# Design review: a minibinder for maleylacetoacetate isomerase

An arginine, set between an asparagine and a phenylalanine on a target helix, marks this site on maleylacetoacetate isomerase from *Dictyostelium discoideum*. A 92-residue minibinder faces the site with its first and third helices. All structures and binding effects described here are computed, and none has been measured.

Target sequence: MTENKTVLYSYWRSSCSWRVRVALAYKKIKYEYKAIHLLKDGGQQKSDEYSKLNPMKAIPTLEIDGHIIGQSLAILEYLEETHPENPLMPKGSYERAIARQMMQIIGSDIQPLQNLKVLGLIAQYSGDDSKKSEWARTVITNGFNGLEKLLEKHSGKFCVGDSVSFADLCLPAQVYNANRFNVDMTPYPNITRVNQHLLTIPEFIEALPQNQPDAEPQC

Starting binder: SKELSKKIDSFPKIVGNLDLGQENFGDYEEKHGKKPDPKVAKELLKSAKKVVKIAKKLIKENPGDPPVKYLKSELKRNKKVVKFLKKYIKEN

The two are predicted to dock like this:
Amino acid sequence: MTENKTVLYSYWRSSCSWRVRVALAYKKIKYEYKAIHLLKDGGQQKSDEYSKLNPMKAIPTLEIDGHIIGQSLAILEYLEETHPENPLMPKGSYERAIARQMMQIIGSDIQPLQNLKVLGLIAQYSGDDSKKSEWARTVITNGFNGLEKLLEKHSGKFCVGDSVSFADLCLPAQVYNANRFNVDMTPYPNITRVNQHLLTIPEFIEALPQNQPDAEPQC
Amino acid sequence: SKELSKKIDSFPKIVGNLDLGQENFGDYEEKHGKKPDPKVAKELLKSAKKVVKIAKKLIKENPGDPPVKYLKSELKRNKKVVKFLKKYIKEN
Repeated sequence: MTENKTVLYSYWRSSCSWRVRVALAYKKIKYEYKAIHLLKDGGQQKSDEYSKLNPMKAIPTLEIDGHIIGQSLAILEYLEETHPENPLMPKGSYERAIARQMMQIIGSDIQPLQNLKVLGLIAQYSGDDSKKSEWARTVITNGFNGLEKLLEKHSGKFCVGDSVSFADLCLPAQVYNANRFNVDMTPYPNITRVNQHLLTIPEFIEALPQNQPDAEPQC
Repeated sequence: SKELSKKIDSFPKIVGNLDLGQENFGDYEEKHGKKPDPKVAKELLKSAKKVVKIAKKLIKENPGDPPVKYLKSELKRNKKVVKFLKKYIKEN
């Protein structure tokens, strides 16, 4: 059978799928891209077929090494542990902790609070669609205030020093959403500088939403 | 250069400022069962044309620079966006 196939269940505009695309590209892991459209058919991630792969009905899911893994941050850890070439983490324990701290600000304190599900609830509870953007700006600003201070202390060419880490994998999608929700980025020069550097790296460019098979020009 | 870095920094903001409070055109139509306002399409077209103009200038002025690959990616995408939006506005 097709033992050891690698399949990424993704949506081109998903922040969390974007993180995994960068990791796979950076580690030179070939994979089949299976598009799951978050808006078509009521959200294809909600289908009975997809929910068997991912009980949280969420994107991404990675099929790799005969395993099926959800949660982008868990996937990053799995890939770093099992595919150590082209490392995505520094060796020092303190630098690793700081990279994870930055990753967790984005992955726990920002993105989940401004995902499609939460924004839908904000609109429903407030009776006002414009509250989606206001809420997202607040959540992103609060998280970026903390992240910027960490970058002031720890960043070089990358979020932590001069080599790539998990924090760098999470940053571009979060800056994209910050701009999408009209966050004033002027207080965040280090976030902007590091993100600009990442967007010159071929693997980060390859992972951009517009470069994915399911990308649509109307977006 | 400082001037190049400033213009590269504006590309994500130009794209990200394409009406962040609303769905994209394809997403809007699928979700709401009706097409977005042509007035919104005209503003998106203006922004996409600006990106195309700036990207072309920066690529020409800075051949072989590390950010050129990103600029070419944004140029290609925004040319497709311009083509789509022109057709949409003409038909609506």

## Helix 1 and the surface around target Arg180

The first candidate combines D9G and G16S on helix 1 with K69Y on helix 3. In the starting binder, Asp9 rests on target Thr192, Gly16 grazes target Arg180, and Lys69 lies against target Ile205. Predicted binding is weaker. No reliable pose emerges, so the new contacts are unknown and no single change can be blamed.

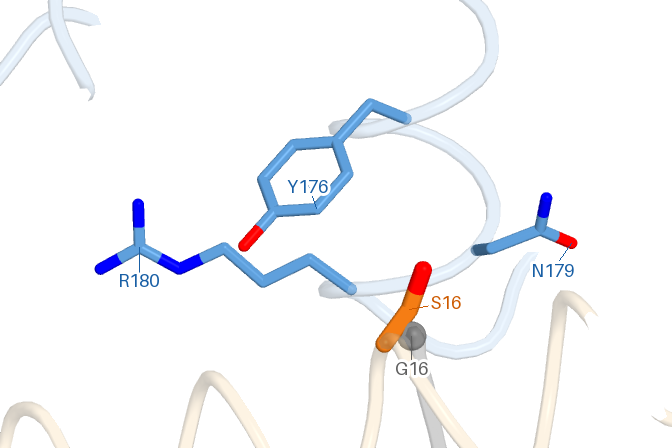
G16S is shown with the old residue in gray, the new one in orange, and target Tyr176, Asn179 and Arg180 in blue. Here and below, any dashes link polar atoms that lie close in one sampled model; the text follows the consensus of the predictions, so the two can differ.

D9H, K13S and G21T all fall on helix 1, where Asp9 meets target Thr192, Lys13 leans on target Asn179, and Gly21 just reaches target Ser133. The modelled interface deteriorates sharply, and the binder cannot be placed with confidence. Removing charged contact residues or adding a branched side chain could each contribute. The starting design remains the current lead.

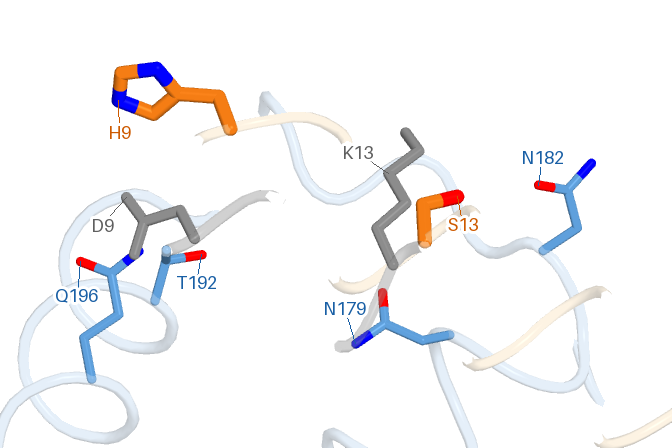
K13S and D9H are shown with target Asn179, Asn182, Thr192 and Gln196.

The next candidate carries I8Y, G16I and L20V. Binder Ile8 and Gly16 brush target Gln196 and Arg180 respectively, while Leu20 has no steady partner. Predicted affinity is lower. Tyr8 still only brushes Gln196, but Ile16 presses against target Tyr176, Asn179 and Arg180, and Val20 also meets Arg180. The binder shifts, gaining contacts further along helix 1 while its Phe25 and Lys69 leave target Gln218 and Ile205. Bulk at position 16 may displace the helix, though this candidate does not isolate it.

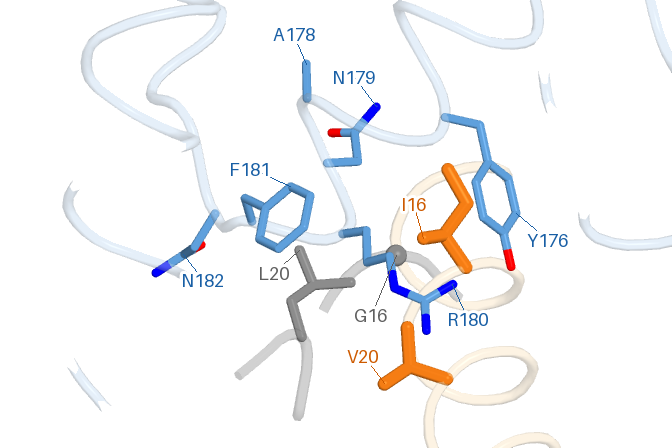
G16I and L20V are shown with target Tyr176, Ala178, Asn179, Arg180, Phe181 and Asn182.

L20Y alone puts an aromatic ring in place of that unengaged binder leucine. The modelled interaction gets slightly stronger, and this candidate becomes the current lead. Tyr20 finds no steady partner either, and binder Phe25 loses target Gln218, so the contacts do not explain the small gain.

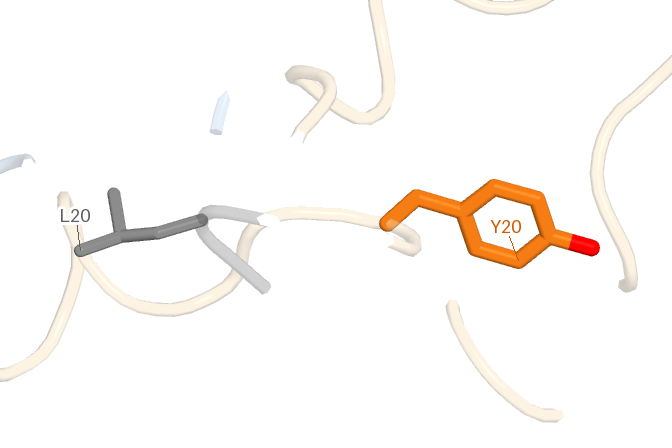
L20Y is shown with the old binder laid onto the new pose.

Q22H replaces a helix 1 glutamine that lightly touches target Lys132 and Arg180. The change is expected to reduce affinity. His22 hydrogen-bonds to the backbone of target Gln218 and sits against Cys219, and the binder shifts, adding contacts with target Asn182, Thr192 and Gln196. A hold on the target's possibly mobile tail may be worth little, but the cause of the loss is unclear.

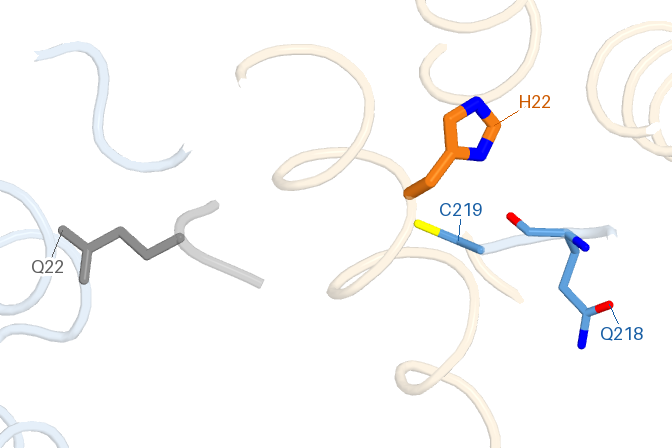
Q22H is shown beside target Gln218 and Cys219, with the old binder laid onto the new pose.

With K13Y, the binder lysine lying against target Asn179 becomes a tyrosine. The modelled interface deteriorates. Tyr13 contacts target Tyr176 and Asn179 and bonds to the Tyr176 backbone, while the pose shifts and binder Lys69 leaves target Ile205. A flexible, charged side chain probably suits this polar patch better than a rigid ring.

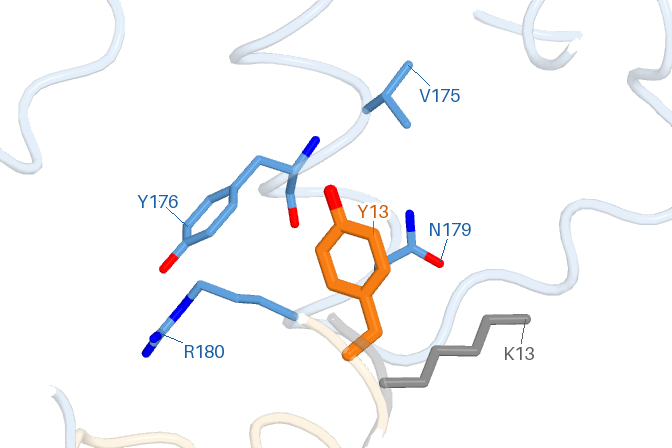
K13Y is shown with target Val175, Tyr176, Asn179 and Arg180.

## Helix 3 and the stretch around target Gln210

One candidate spans both helices with S5Y, Q22N and S73T. Binder Ser5 skims target Gln196, Gln22 skims target Lys132 and Arg180, and Ser73 hydrogen-bonds to target Gln210 and Asn211. Predicted affinity is essentially unchanged, and the current lead stays. In a different pose, Tyr5 bonds to the backbone of target Ser155 and Gly156 and touches Arg193. Asn22 has no steady contact, while Thr73 keeps the Gln210 bond and rests against Asn211. Gains and losses may cancel.

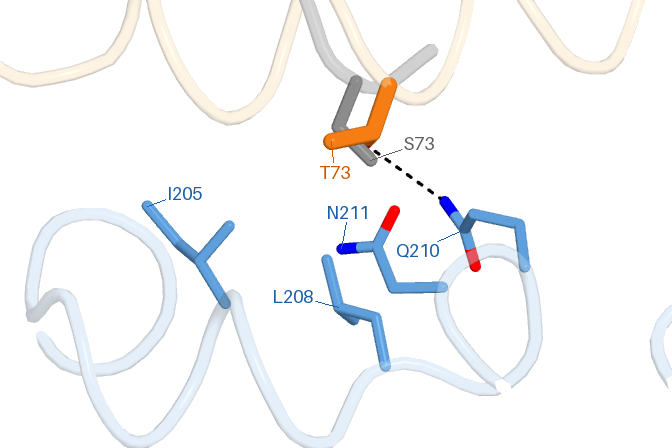
S73T is shown with target Ile205, Leu208, Gln210 and Asn211.

Y70F removes the hydroxyl from a helix 3 tyrosine that nestles against target Leu199 and Leu208. Predicted binding is far weaker, with no dependable pose. Since phenylalanine keeps the ring, the hydroxyl appears to matter, although the current lead shows no hydrogen bond from it to the target that would explain why.

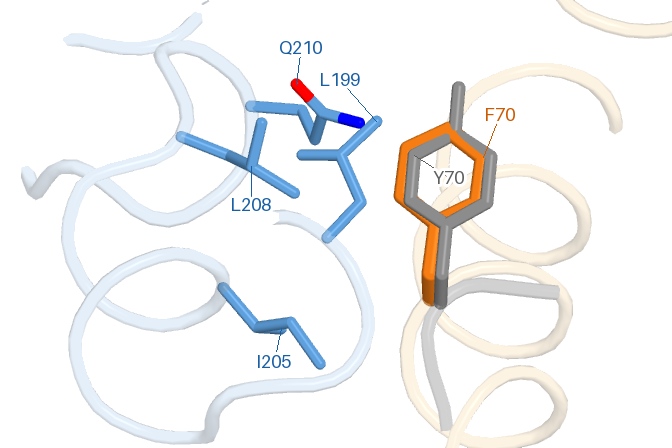
Y70F is shown with target Leu199, Ile205, Leu208 and Gln210.

A turn further along, E74R reverses the charge of a binder glutamate that hydrogen-bonds to target Gln210. The modelled interaction gets much weaker, and again the binder has no trustworthy placement. Glutamate can accept a hydrogen bond from the glutamine amide, whereas the longer arginine side chain is a donor and probably cannot fill that role.

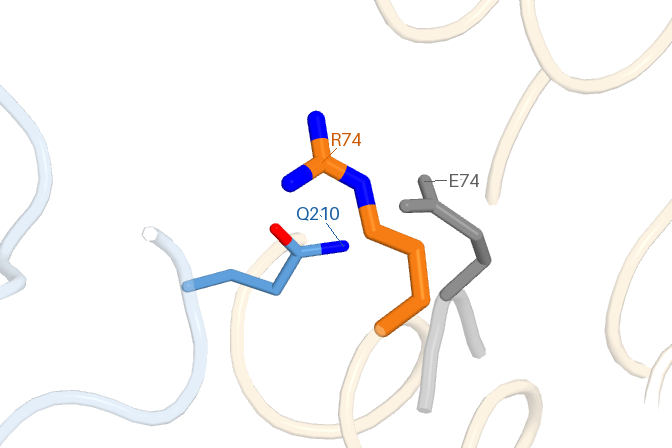
E74R is shown with target Gln210.

## Both helices along target Asn179 to Thr200

Near the start of helix 1, S5D adds a negative charge where serine makes glancing contact with target Gln196. Predicted affinity is lower. Asp5 has no steady partner, and the binder shifts: its Lys13 and Gln22 bond to target Asn182 and the Gln218 backbone, but its Lys69 loses target Ile205. The new seating may be less favorable, though the contacts give no clear cause.

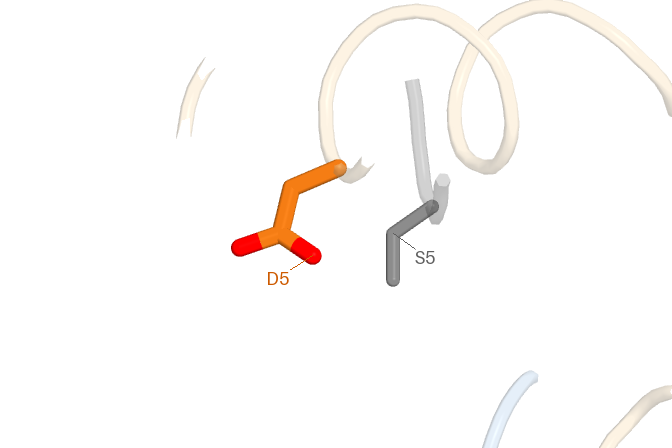
S5D is shown with the old binder laid onto the new pose.

G16D places a carboxylate where the binder's glycine grazes target Arg180. This is expected to reduce affinity. Yet Asp16 forms a salt bridge with Arg180 and bonds to its backbone, and contacts appear elsewhere with target Val183, Gln196 and Cys219. Serine, isoleucine and aspartate at position 16 all occur in candidates with weaker predicted binding, which suggests that close approach here favors glycine. Only aspartate is tested alone.

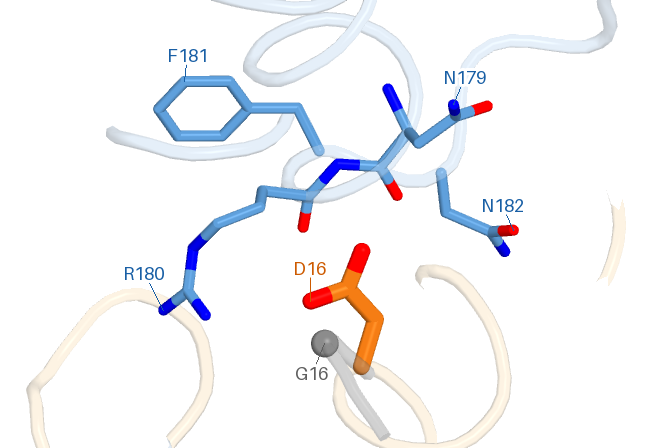
G16D is shown with target Asn179, Arg180, Phe181 and Asn182.

D9G, V68S and S73A come together. In the current lead, Asp9 hydrogen-bonds to target Gln196, Val68 on helix 3 has no steady target contact, and Ser73 bonds to target Gln210 and Asn211. Predicted binding stays about level, and the changes are not kept. Gly9 and Ser68 make no lasting contact, while Ala73 rests on Gln210. As the pose shifts, binder Tyr70 loses target Leu208, but binder Leu4 reaches Gln196 and Lys13 bonds to target Asn182 and the Val183 backbone, perhaps in compensation.

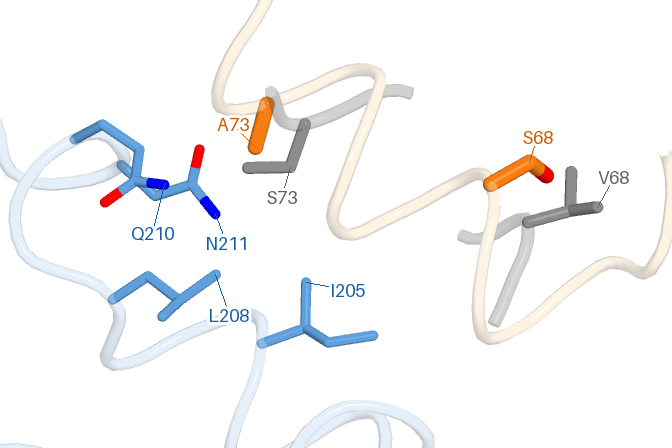
S73A and V68S are shown with target Ile205, Leu208, Gln210 and Asn211.

Another candidate joins N17Q and P67I with Y20L, which restores the starting leucine. Binder Asn17 only brushes target Asn179, Arg180 and Asn182, Tyr20 is unengaged, and Pro67, early in helix 3, sits on target Thr200. The modelled interface improves greatly, making this the current lead.

Gln17 hydrogen-bonds to the backbone of Asn179 and Arg180 and lies against Asn182. Ile67 meets target Leu199, Leu20 skims Arg180, and binder Lys13 gains a bond to the target Val183 backbone. Glutamine's extra reach and isoleucine's hydrophobic surface are both plausible reasons, but their contributions cannot be separated.

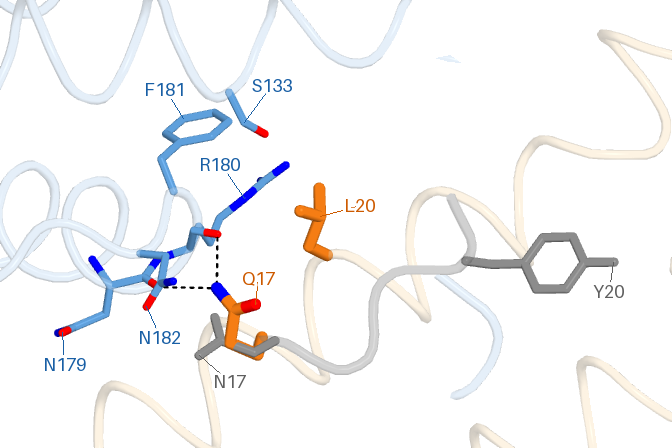
N17Q and Y20L are shown with target Ser133, Asn179, Arg180, Phe181 and Asn182.

P12Q replaces a proline within helix 1 that has marginal contact with target Asn179. Predicted affinity is much higher, and the change is kept. Gln12 itself only grazes target Asn179, Asn195 and Leu199. However, binder Lys13 now bonds to Asn179 and binder Asp19 forms a salt bridge with target Arg13, while Ser73 gives up its bond to target Asn211. Proline lacks the backbone NH that a regular helix needs, so replacing it probably helps the helix present its other side chains.

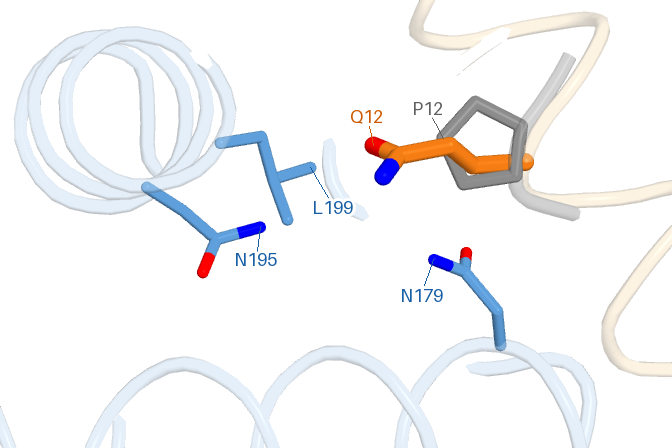
P12Q is shown with target Asn179, Asn195 and Leu199.

## The whole interface

This last candidate is the best overall. It differs from the start by P12Q, N17Q and P67I, with far stronger predicted binding and a confidently modelled interface.

Final binder: SKELSKKIDSFQKIVGQLDLGQENFGDYEEKHGKKPDPKVAKELLKSAKKVVKIAKKLIKENPGDPIVKYLKSELKRNKKVVKFLKKYIKEN

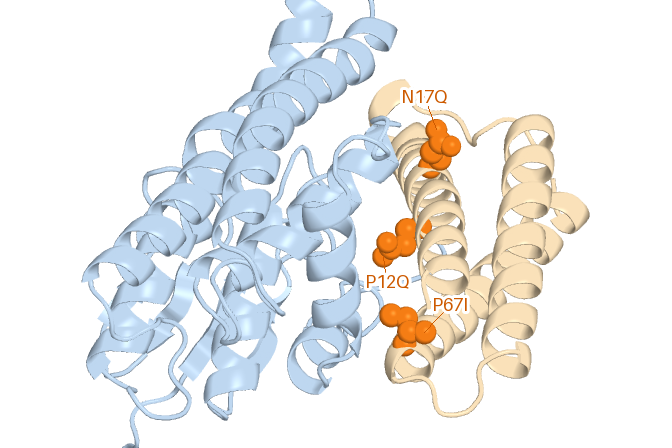
The final complex is shown with the target in pale blue, the binder in pale orange, and side chains that differ from the start as orange spheres.

On helix 1, the predictions favor a helix-friendly residue at position 12, glycine at 16, and long polar side chains at 13 and 17 to hydrogen-bond with target Asn179, Asn182 and the Val183 backbone. In the final model, the acidic binder residues Asp19 and Glu23 engage target Arg13 and Arg180, though neither position is varied, and binder Leu20 lies against target Arg180 and Phe181.

On helix 3, they favor tyrosine at 70, hydroxyl included, against target Leu199 and Leu208, and glutamate at 74 for target Gln210. A hydrophobic residue at 67 beside Leu199 has support only as part of a combination, and position 73 appears more tolerant.

The predictions argue against proline at binder position 12, aspartate at 5 or 16, tyrosine at 13, histidine at 22, phenylalanine at 70 and arginine at 74. Extra contacts alone are a poor guide on this target, since no candidate that visibly shifts the pose improves predicted binding.